The starting design is a 70-residue minibinder that lays its first and third helices against a mostly helical face of a transposase IS200-like domain-containing protein from Cytophagales. Every structure here is a prediction, and each binding outcome is inferred from those structures, with nothing measured.

Target: MGLRNRKFYQEKNIFFTSTTCYCKLHLLAIGNSMQILAQSLNFCSNKYQAAILGYVLMPNHIHFILHVPDGAKRIDFMRDFKKFTSIKTRQEIEKYRPGDLENLRYKKDSQVFKVWQDRFDELYLESRELLHIKLNYIHTNPLQSHWNLSQKPEEYLHSSAMFYEQGIQNTVNLSHYMDFI

Starting design: QSEEDWERLFDIVMEKVDPLMKQGNFPAARQIVEKFKEFASDDFDDYEELQELLQFLLEYIDYVEDQANQ

Computed backbone of the complex, before any changes:
């Protein structure tokens, strides 16, 4: 039972992914950045025929569960997503909080501004149990005491919680994980 | 000639493209991007990166148009 389930999930190419803002700055709450991130997830998922099985957009980081039919394309997905959103988010910061832009300068005297940390974290979801753990983690992230962004997971608008609790579609085009296991 | 030079060019392109996208004028949005692809000098240090980004933007315009037609 367990070995077949792990092999099954490996063949399904399901990944938990996290990326964090440069210096953990709260950049994603500026302007329309949350909507930009959601639209970018939709665009990248369309481009790579990927599915978003769960997500949360926090003020300084994001988590999502990604299915890609060709697992190698997950790297291209993340490259395109981070590059596009880096530029669009910097434009939001320049527009709405221009004083914060200097906090993003990568090198003294450089005009290069960083939105994301260079690396992203990735975990292959090898079992149904691990997928449930990560989905629950994603949905309860806004409830952590230092965030306290909502009292219930489904009340935080920038996550997949309402889709799973109530079947309500979201600004991110979501697929239910059960369709892929 | 630096990374900030092509980022500023991309910013200018987006400033022209975004209003056209909101108006649903996708052919005009594509023409702006194609014009900038032709305008960009191939002696930029980051020429290939800029061309890749402008091509990515063309794909984005096509995506938005497809969503608008659904």
């Amino acid at each position: 039972m367990g070995l077949r389930n792990r092999k099954f999930y490996q063949e399904k190419n399901i990944f938990f992914t996290s990326t964090t803002c440069y210096c953990k700055l709260h950049l994603l709450a500026i302007g329309n950045s949350m909507q930009i991130l959601a639209q970018s997830l939709n665009f990248c998922s369309n481009k790579y025929q990927a599915a978003i099985l769960g997500y949360v957009l926090m003020p300084n980081h994001i988590h999502f569960i990604l299915h890609v039919p060709d697992g190698a394309k997950r790297i291209d997905f993340m490259r395109d997503f981070k590059k596009f959103t880096s530029i669009k988010t910097r434009q939001e910061i320049e527009k709405y909080r221009p004083g914060d832009l200097e906090n993003l300068r990568y090198k003294k005297d450089s005009q290069v501004f960083k939105v994301w940390q260079d690396r992203f974290d990735e975990l292959y979801l090898e079992s149904r149990e691990l997928l449930h753990i990560k989905l629950n983690y994603i949905h309860t992230n806004p409830l952590q005491s230092h965030w306290n962004l909502s009292q219930k997971p489904e009340e935080y608008l920038h996550s997949s919680a309402m889709f799973y609790e109530q079947g309500i579609q979201n600004t991110v085009n979501l697929s239910h994980y059960m369709d892929f296991i | 000639q630096s990374e900030e030079d092509w980022e500023r060019l991309f910013d200018i392109v987006m400033e022209k493209v975004d209003p056209l996208m909101k108006q649903g004028n996708f052919p005009a949005a594509r023409q702006i991007v194609e014009k900038f692809k032709e305008f960009a000098s191939d002696d930029f240090d980051d020429y290939e990166e800029l061309q890749e980004l402008l091509q990515f933007l063309l794909e984005y315009i096509d995506y938005v148009e497809d969503q608008a037609n659904q």

On the binder's first helix, E7, R8, D11 and D18 form salt bridges along the target's K88, R90 and E94, while F10 rests on target I87. On the third helix, L53, F56, E59, Y60 and Y63 cover a patch around the target's F43, F84 and I87. Each mutant is compared with the parent sequence, the best design up to that point. Edits always name binder residues.

The first mutant carries F56K, replacing a ring that lies against the target's F43, D80 and F84. It is predicted to bind worse, and the edit is dropped. No reliable pose emerges, but a charged lysine probably suits the two target phenylalanines poorly, even with D80 nearby.

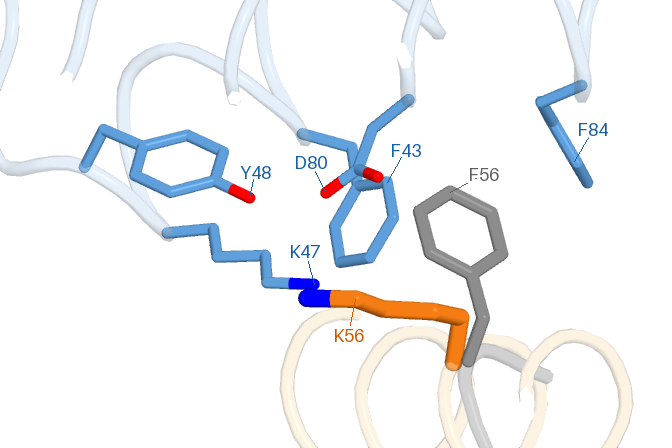
F56K laid onto the parent's pose near target F43, D80 and F84, with the old side chain in gray, the new one in orange and target residues in blue. Here and below, any dashes link polar atoms that lie close in one sampled model; the text follows the consensus of the predictions, so the two can differ.

E3K and E59N come next. Binder E3 only grazes target V112, whereas E59 lies on target F43 and pairs with K47. Computed binding goes down, and neither edit is kept. The complex cannot be placed with confidence. Losing the salt bridge may matter, though the added lysine could also contribute.

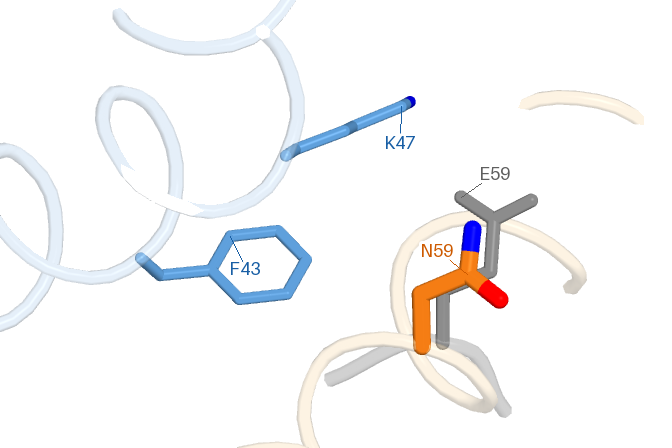
E59N beside target F43 and K47.

E3D shortens the same binder glutamate at the edge of target V112. The edit is predicted to be neutral, so the parent sequence stands. Aspartate keeps both the charge and the glancing contact, suggesting that length matters little here.

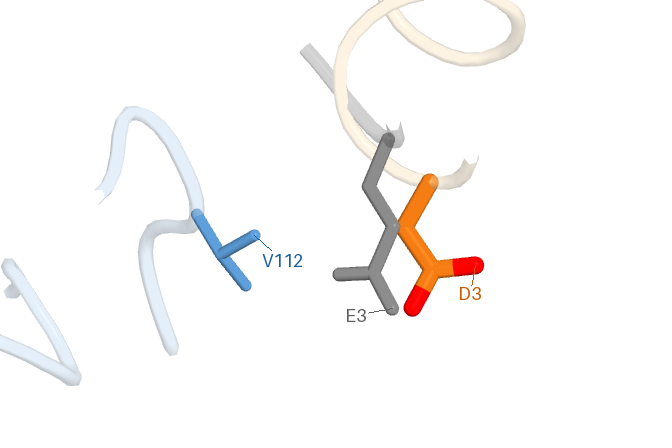
E3D beside target V112.

Another mutant combines E4R, where the glutamate brushes the target loop from S110 to V112, with E59V, at the partner of target F43 and K47. It is predicted to bind more weakly and is set aside. Its pose is uncertain. Both edits make the binder less negative opposite a lysine-rich surface, a possible cost that cannot be assigned to either alone.

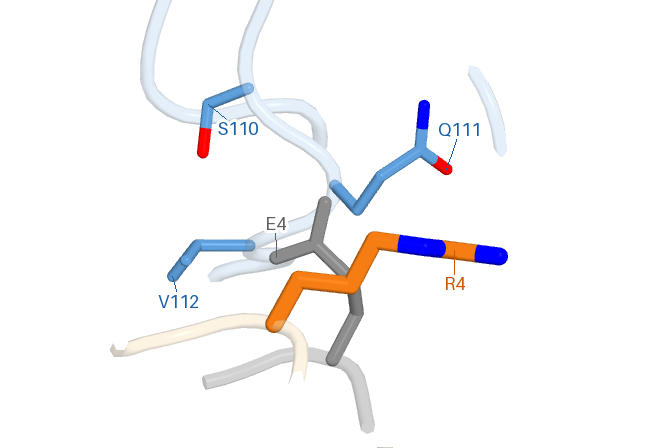
E4R near target S110, Q111 and V112.

L53F enlarges a leucine resting on target I87, and E59I replaces the glutamate that meets target F43 and K47. Computed binding is about unchanged, and the pair is not retained. F53 reaches target K83 and F84 as well as I87, and I59 lies against F43 and K47. Binder M14 and L57 also settle onto target I87 and F84, respectively. The extra packing may offset the missing salt bridge.

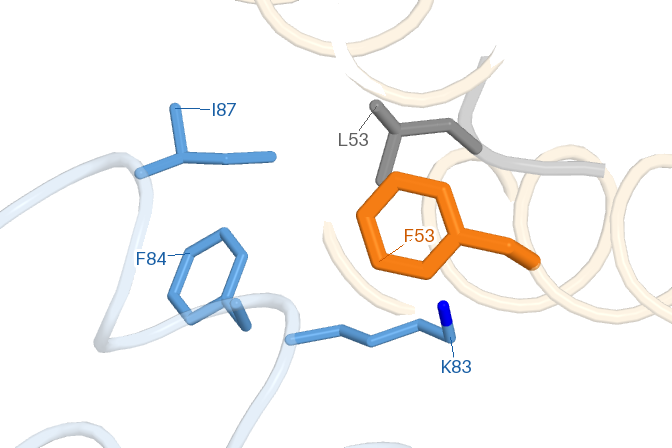
L53F among target K83, F84 and I87.

D18Y is tested with Y63F. Binder D18 pairs with target K88, while Y63 sits on target N42, F43 and N46 and hydrogen-bonds to the N42 backbone. The combination is predicted to be deleterious and is discarded. There is no dependable pose to inspect. Each edit removes a group that made a polar interaction, so either could be responsible.

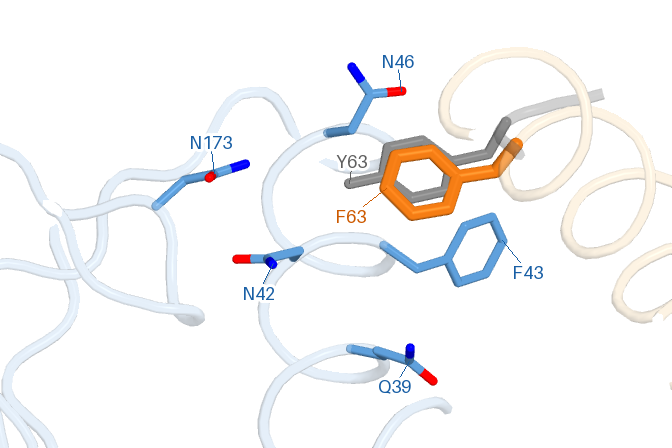
Y63F near target N42, F43 and N46.

E3I and E4Y replace the two glutamates that skim the target loop around V112. This mutant is predicted to bind about as well as the parent sequence, which stays in place. Y4 rests on target V112, and I3 finds no lasting partner. Hydrophobic contact at this exposed edge seems to add little.

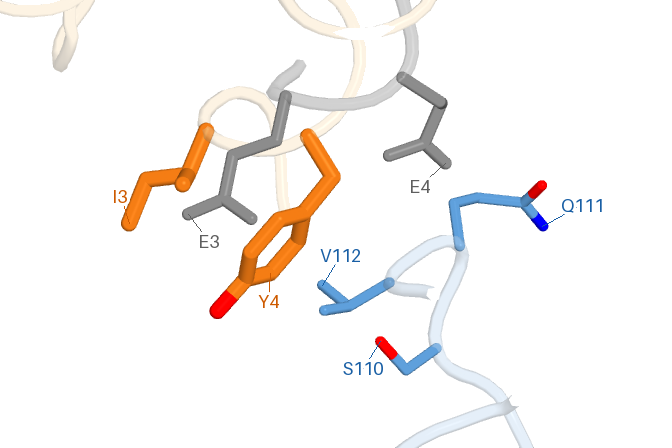
E3I and E4Y beside target S110, Q111 and V112.

F56L exchanges the ring on target F43, D80 and F84 for a smaller, branched side chain. The mutant is predicted to bind far more tightly and becomes the parent sequence. Leucine touches the same residues, so the contacts alone do not explain the gain. It may fit the space more comfortably than phenylalanine while keeping the nonpolar character that lysine lacks.

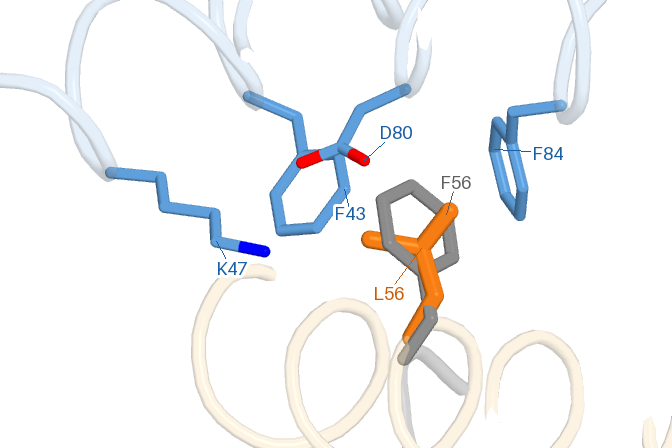
F56L among target F43, K47, D80 and F84.

F10I alters the binder's ring on target I87, and the accompanying E48K reverses a charge that has no regular target partner. Computed binding goes up, and both edits are carried forward. I10 still rests on I87, and K48 stays clear of the target. A better aliphatic fit is conceivable, but the contacts give no clear reason and the two effects are not separated.

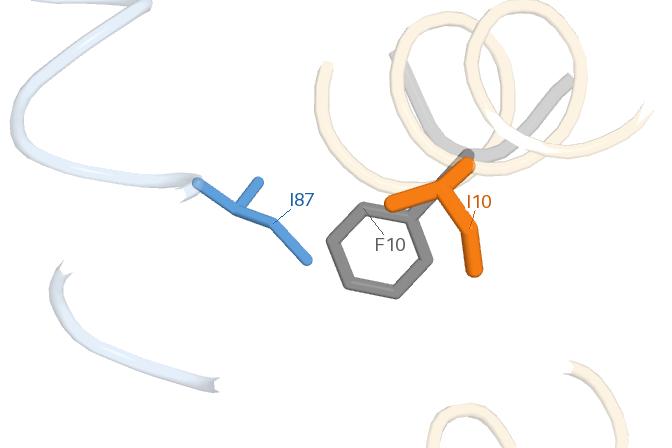
F10I against target I87.

E3D returns, now with D11V. In this parent, binder E3 lies on target V112, and D11 pairs with target R90 while sitting near the like-charged E94. The mutant is predicted to bind better, making it the new parent sequence. D3 lets go of the target, and V11 packs against R90 and Q91. Binder D5 now pairs with target R90, binder R8 pairs with target E94, and binder E7 meets target I87. Since E3D was neutral in the starting design, D11V is the likelier cause, perhaps by relieving repulsion from E94.

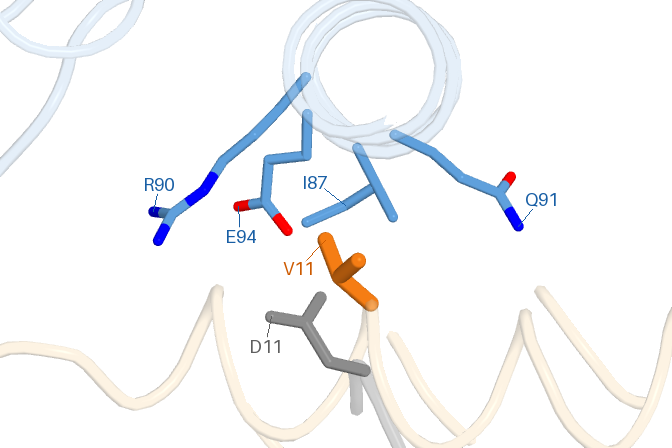
D11V near target I87, R90, Q91 and E94.

E4D and D5E swap the lengths of neighbouring acids. Binder E4 lightly touches target Q111 and V112, while D5 pairs with target R90 and rests on Q111. The swap is predicted to be deleterious and is not adopted. D4 hydrogen-bonds to target S110 and lies on Q111, but E5 has no stable contact. Binder E7, R8 and V11 also lose their respective contacts with target I87, E94 and Q91. Although charge is conserved, the first helix appears less well seated.

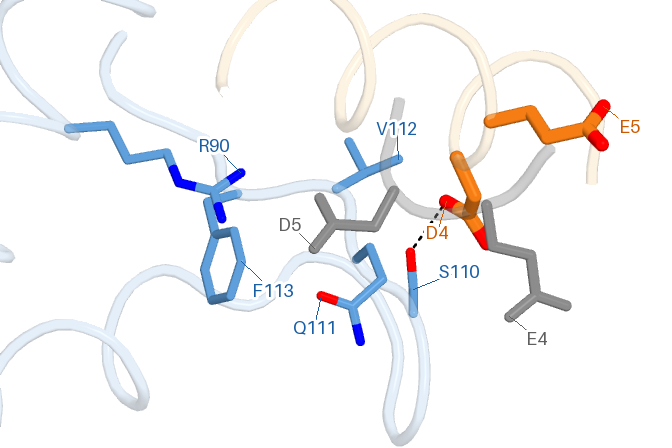
E4D and D5E near target R90 and the loop from S110 to F113.

E7D shortens a glutamate lying on target I87, and L57A trims a leucine that just reaches target F84. Computed binding holds roughly level, leaving the parent sequence as it is. D7 stays on I87, while A57 falls out of contact. Binder R8, M14 and L53 lose their respective contacts with target E94, K88 and I87, and why this costs so little is unclear.

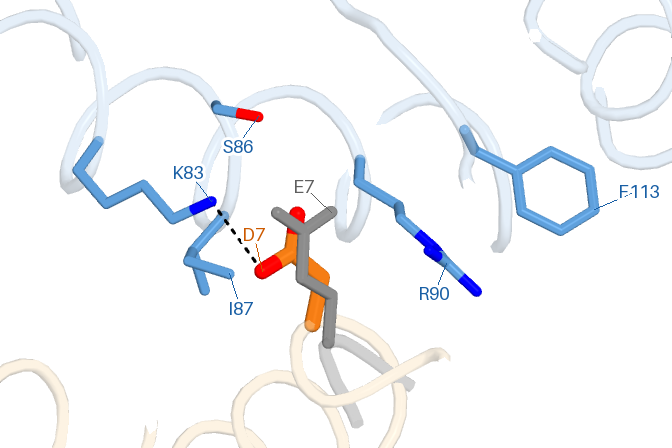
E7D near target S86, I87 and R90.

E15T removes a binder acid that sits close to the target's acidic E94. The edit is predicted to be neutral and is not taken up. T15 hydrogen-bonds to target Q91, but binder D5 loses its salt bridge to target R90. The changes may cancel, or each may be minor.

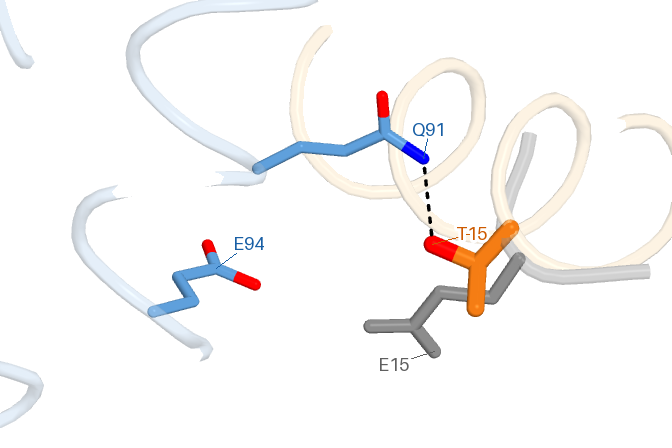
E15T beside target Q91 and E94.

The next mutant joins E59K, at the partner of target F43 and K47, to Y63F, at the ring covering target N42, F43 and N46. It is predicted to bind much worse, so both edits are dropped. F63 keeps the same neighbours, whereas K59 retains F43 but loses the salt bridge. Binder V11 also leaves target R90. Charge reversal near K47 is a plausible cause, although the lost hydroxyl cannot be ruled out.

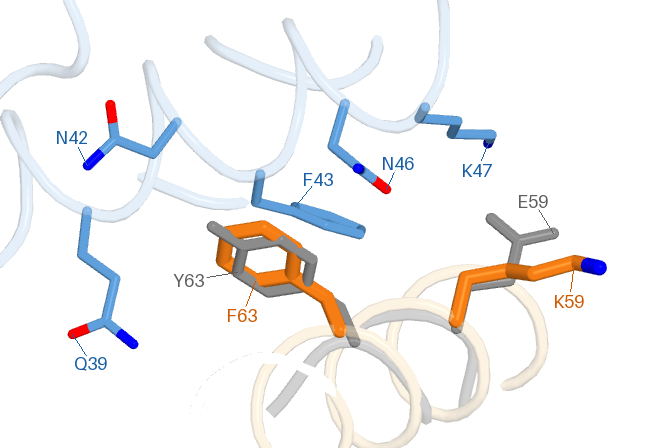
E59K and Y63F near target N42, F43, N46 and K47.

L53S puts a small polar residue where leucine packs against target K83 and I87. Computed binding goes down, and leucine stays. Serine hardly reaches either residue, and binder E7 also slips off I87. Binder E49 gains a salt bridge to target K83 and binder L56 leans on that lysine, but these apparently cannot replace the lost nonpolar cover.

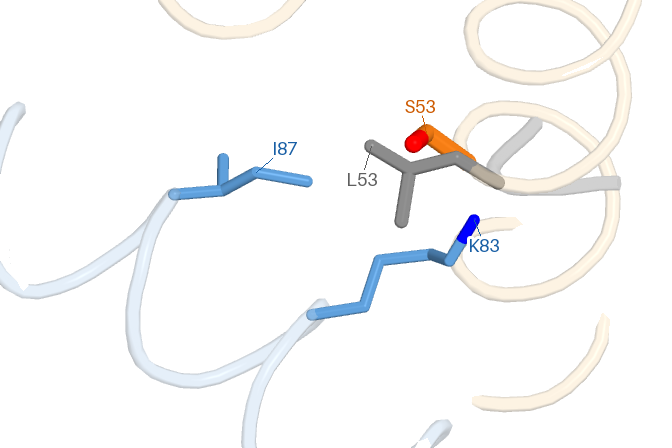
L53S beside target K83 and I87.

E59R changes only the glutamate that lies on target F43 and pairs with K47. This mutant is predicted to bind far more weakly and is not kept. Arginine packs on both residues but brings positive charge up against K47, probably turning attraction into repulsion. Binder E4 gains contacts with target Q111 and V112, while binder D5, R8 and V11 lose their respective links to target R90, E94 and Q91.

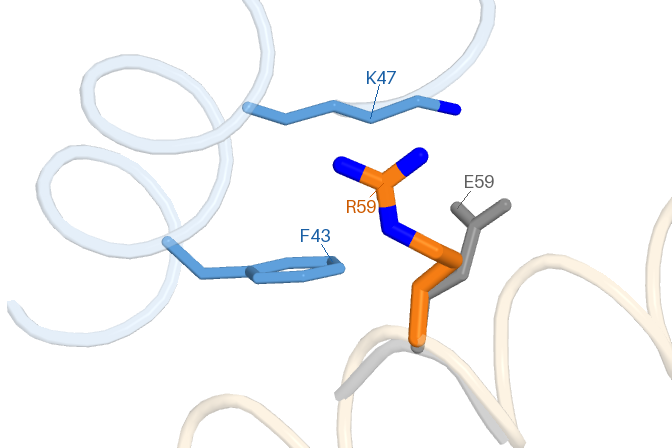
E59R against target F43 and K47.

D18N neutralizes an aspartate that pairs with target K88 and hydrogen-bonds to Q91, and L56S shrinks the leucine on target F43 and D80. Computed binding goes down sharply, and the parent sequence remains. No trustworthy pose is obtained. Losing either the charge pair or the nonpolar packing could account for the drop.

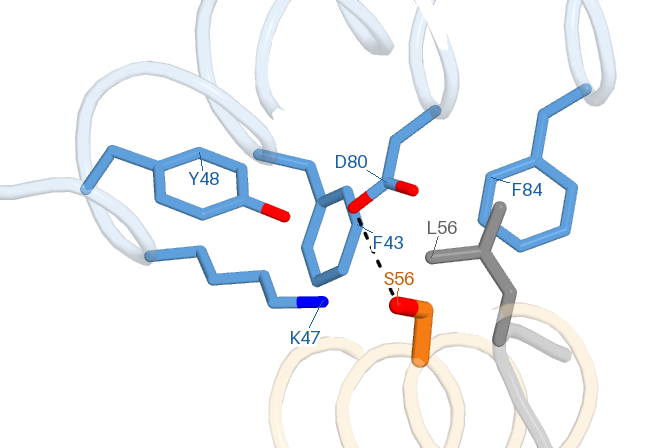
L56S near target F43, D80 and F84.

The best design overall carries E3D, F10I, D11V, E48K and F56L. It is predicted to bind far better than the starting design, with a confidently modelled interface.

Final design: QSDEDWERLIVIVMEKVDPLMKQGNFPAARQIVEKFKEFASDDFDDYKELQELLQLLLEYIDYVEDQANQ

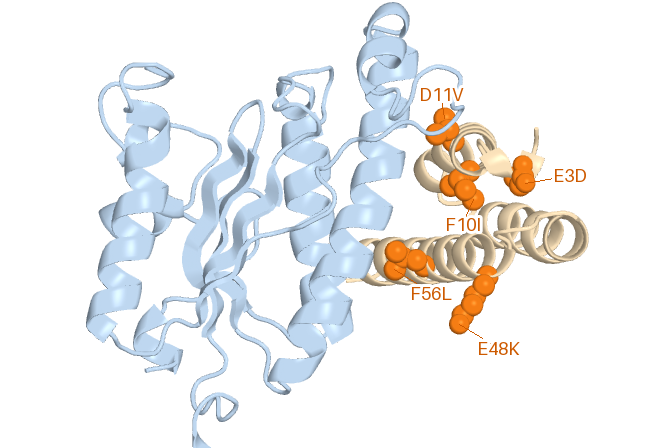
The final complex, with the target in pale blue, the binder in pale orange and side chains that differ from the start as orange spheres.

For this target, the predictions favor nonpolar cover over F43, F84 and I87, bordered by complementary charges. Binder position 56 gives the clearest lesson, with leucine strongly preferred to phenylalanine and lysine disfavored. Position 53 appears to need hydrophobic bulk against target K83 and I87, and binder Y60 and Y63 complete the cover of target F43, although neither is tested alone. On the first helix, isoleucine at 10 and valine at 11 belong to the favored design, each introduced with a second edit.

At the border, the predictions favor glutamate at binder position 59, opposite target K47, and argue strongly against a positive charge there. The favored design also keeps binder D18 against target K88, E52 against K83, D5 against R90 and R8 against E94, though the last two pairs can be lost with little computed effect. Binder positions 3 and 15 look permissive. The main things to avoid are small polar or charged side chains in the nonpolar patch and a basic residue facing target K47.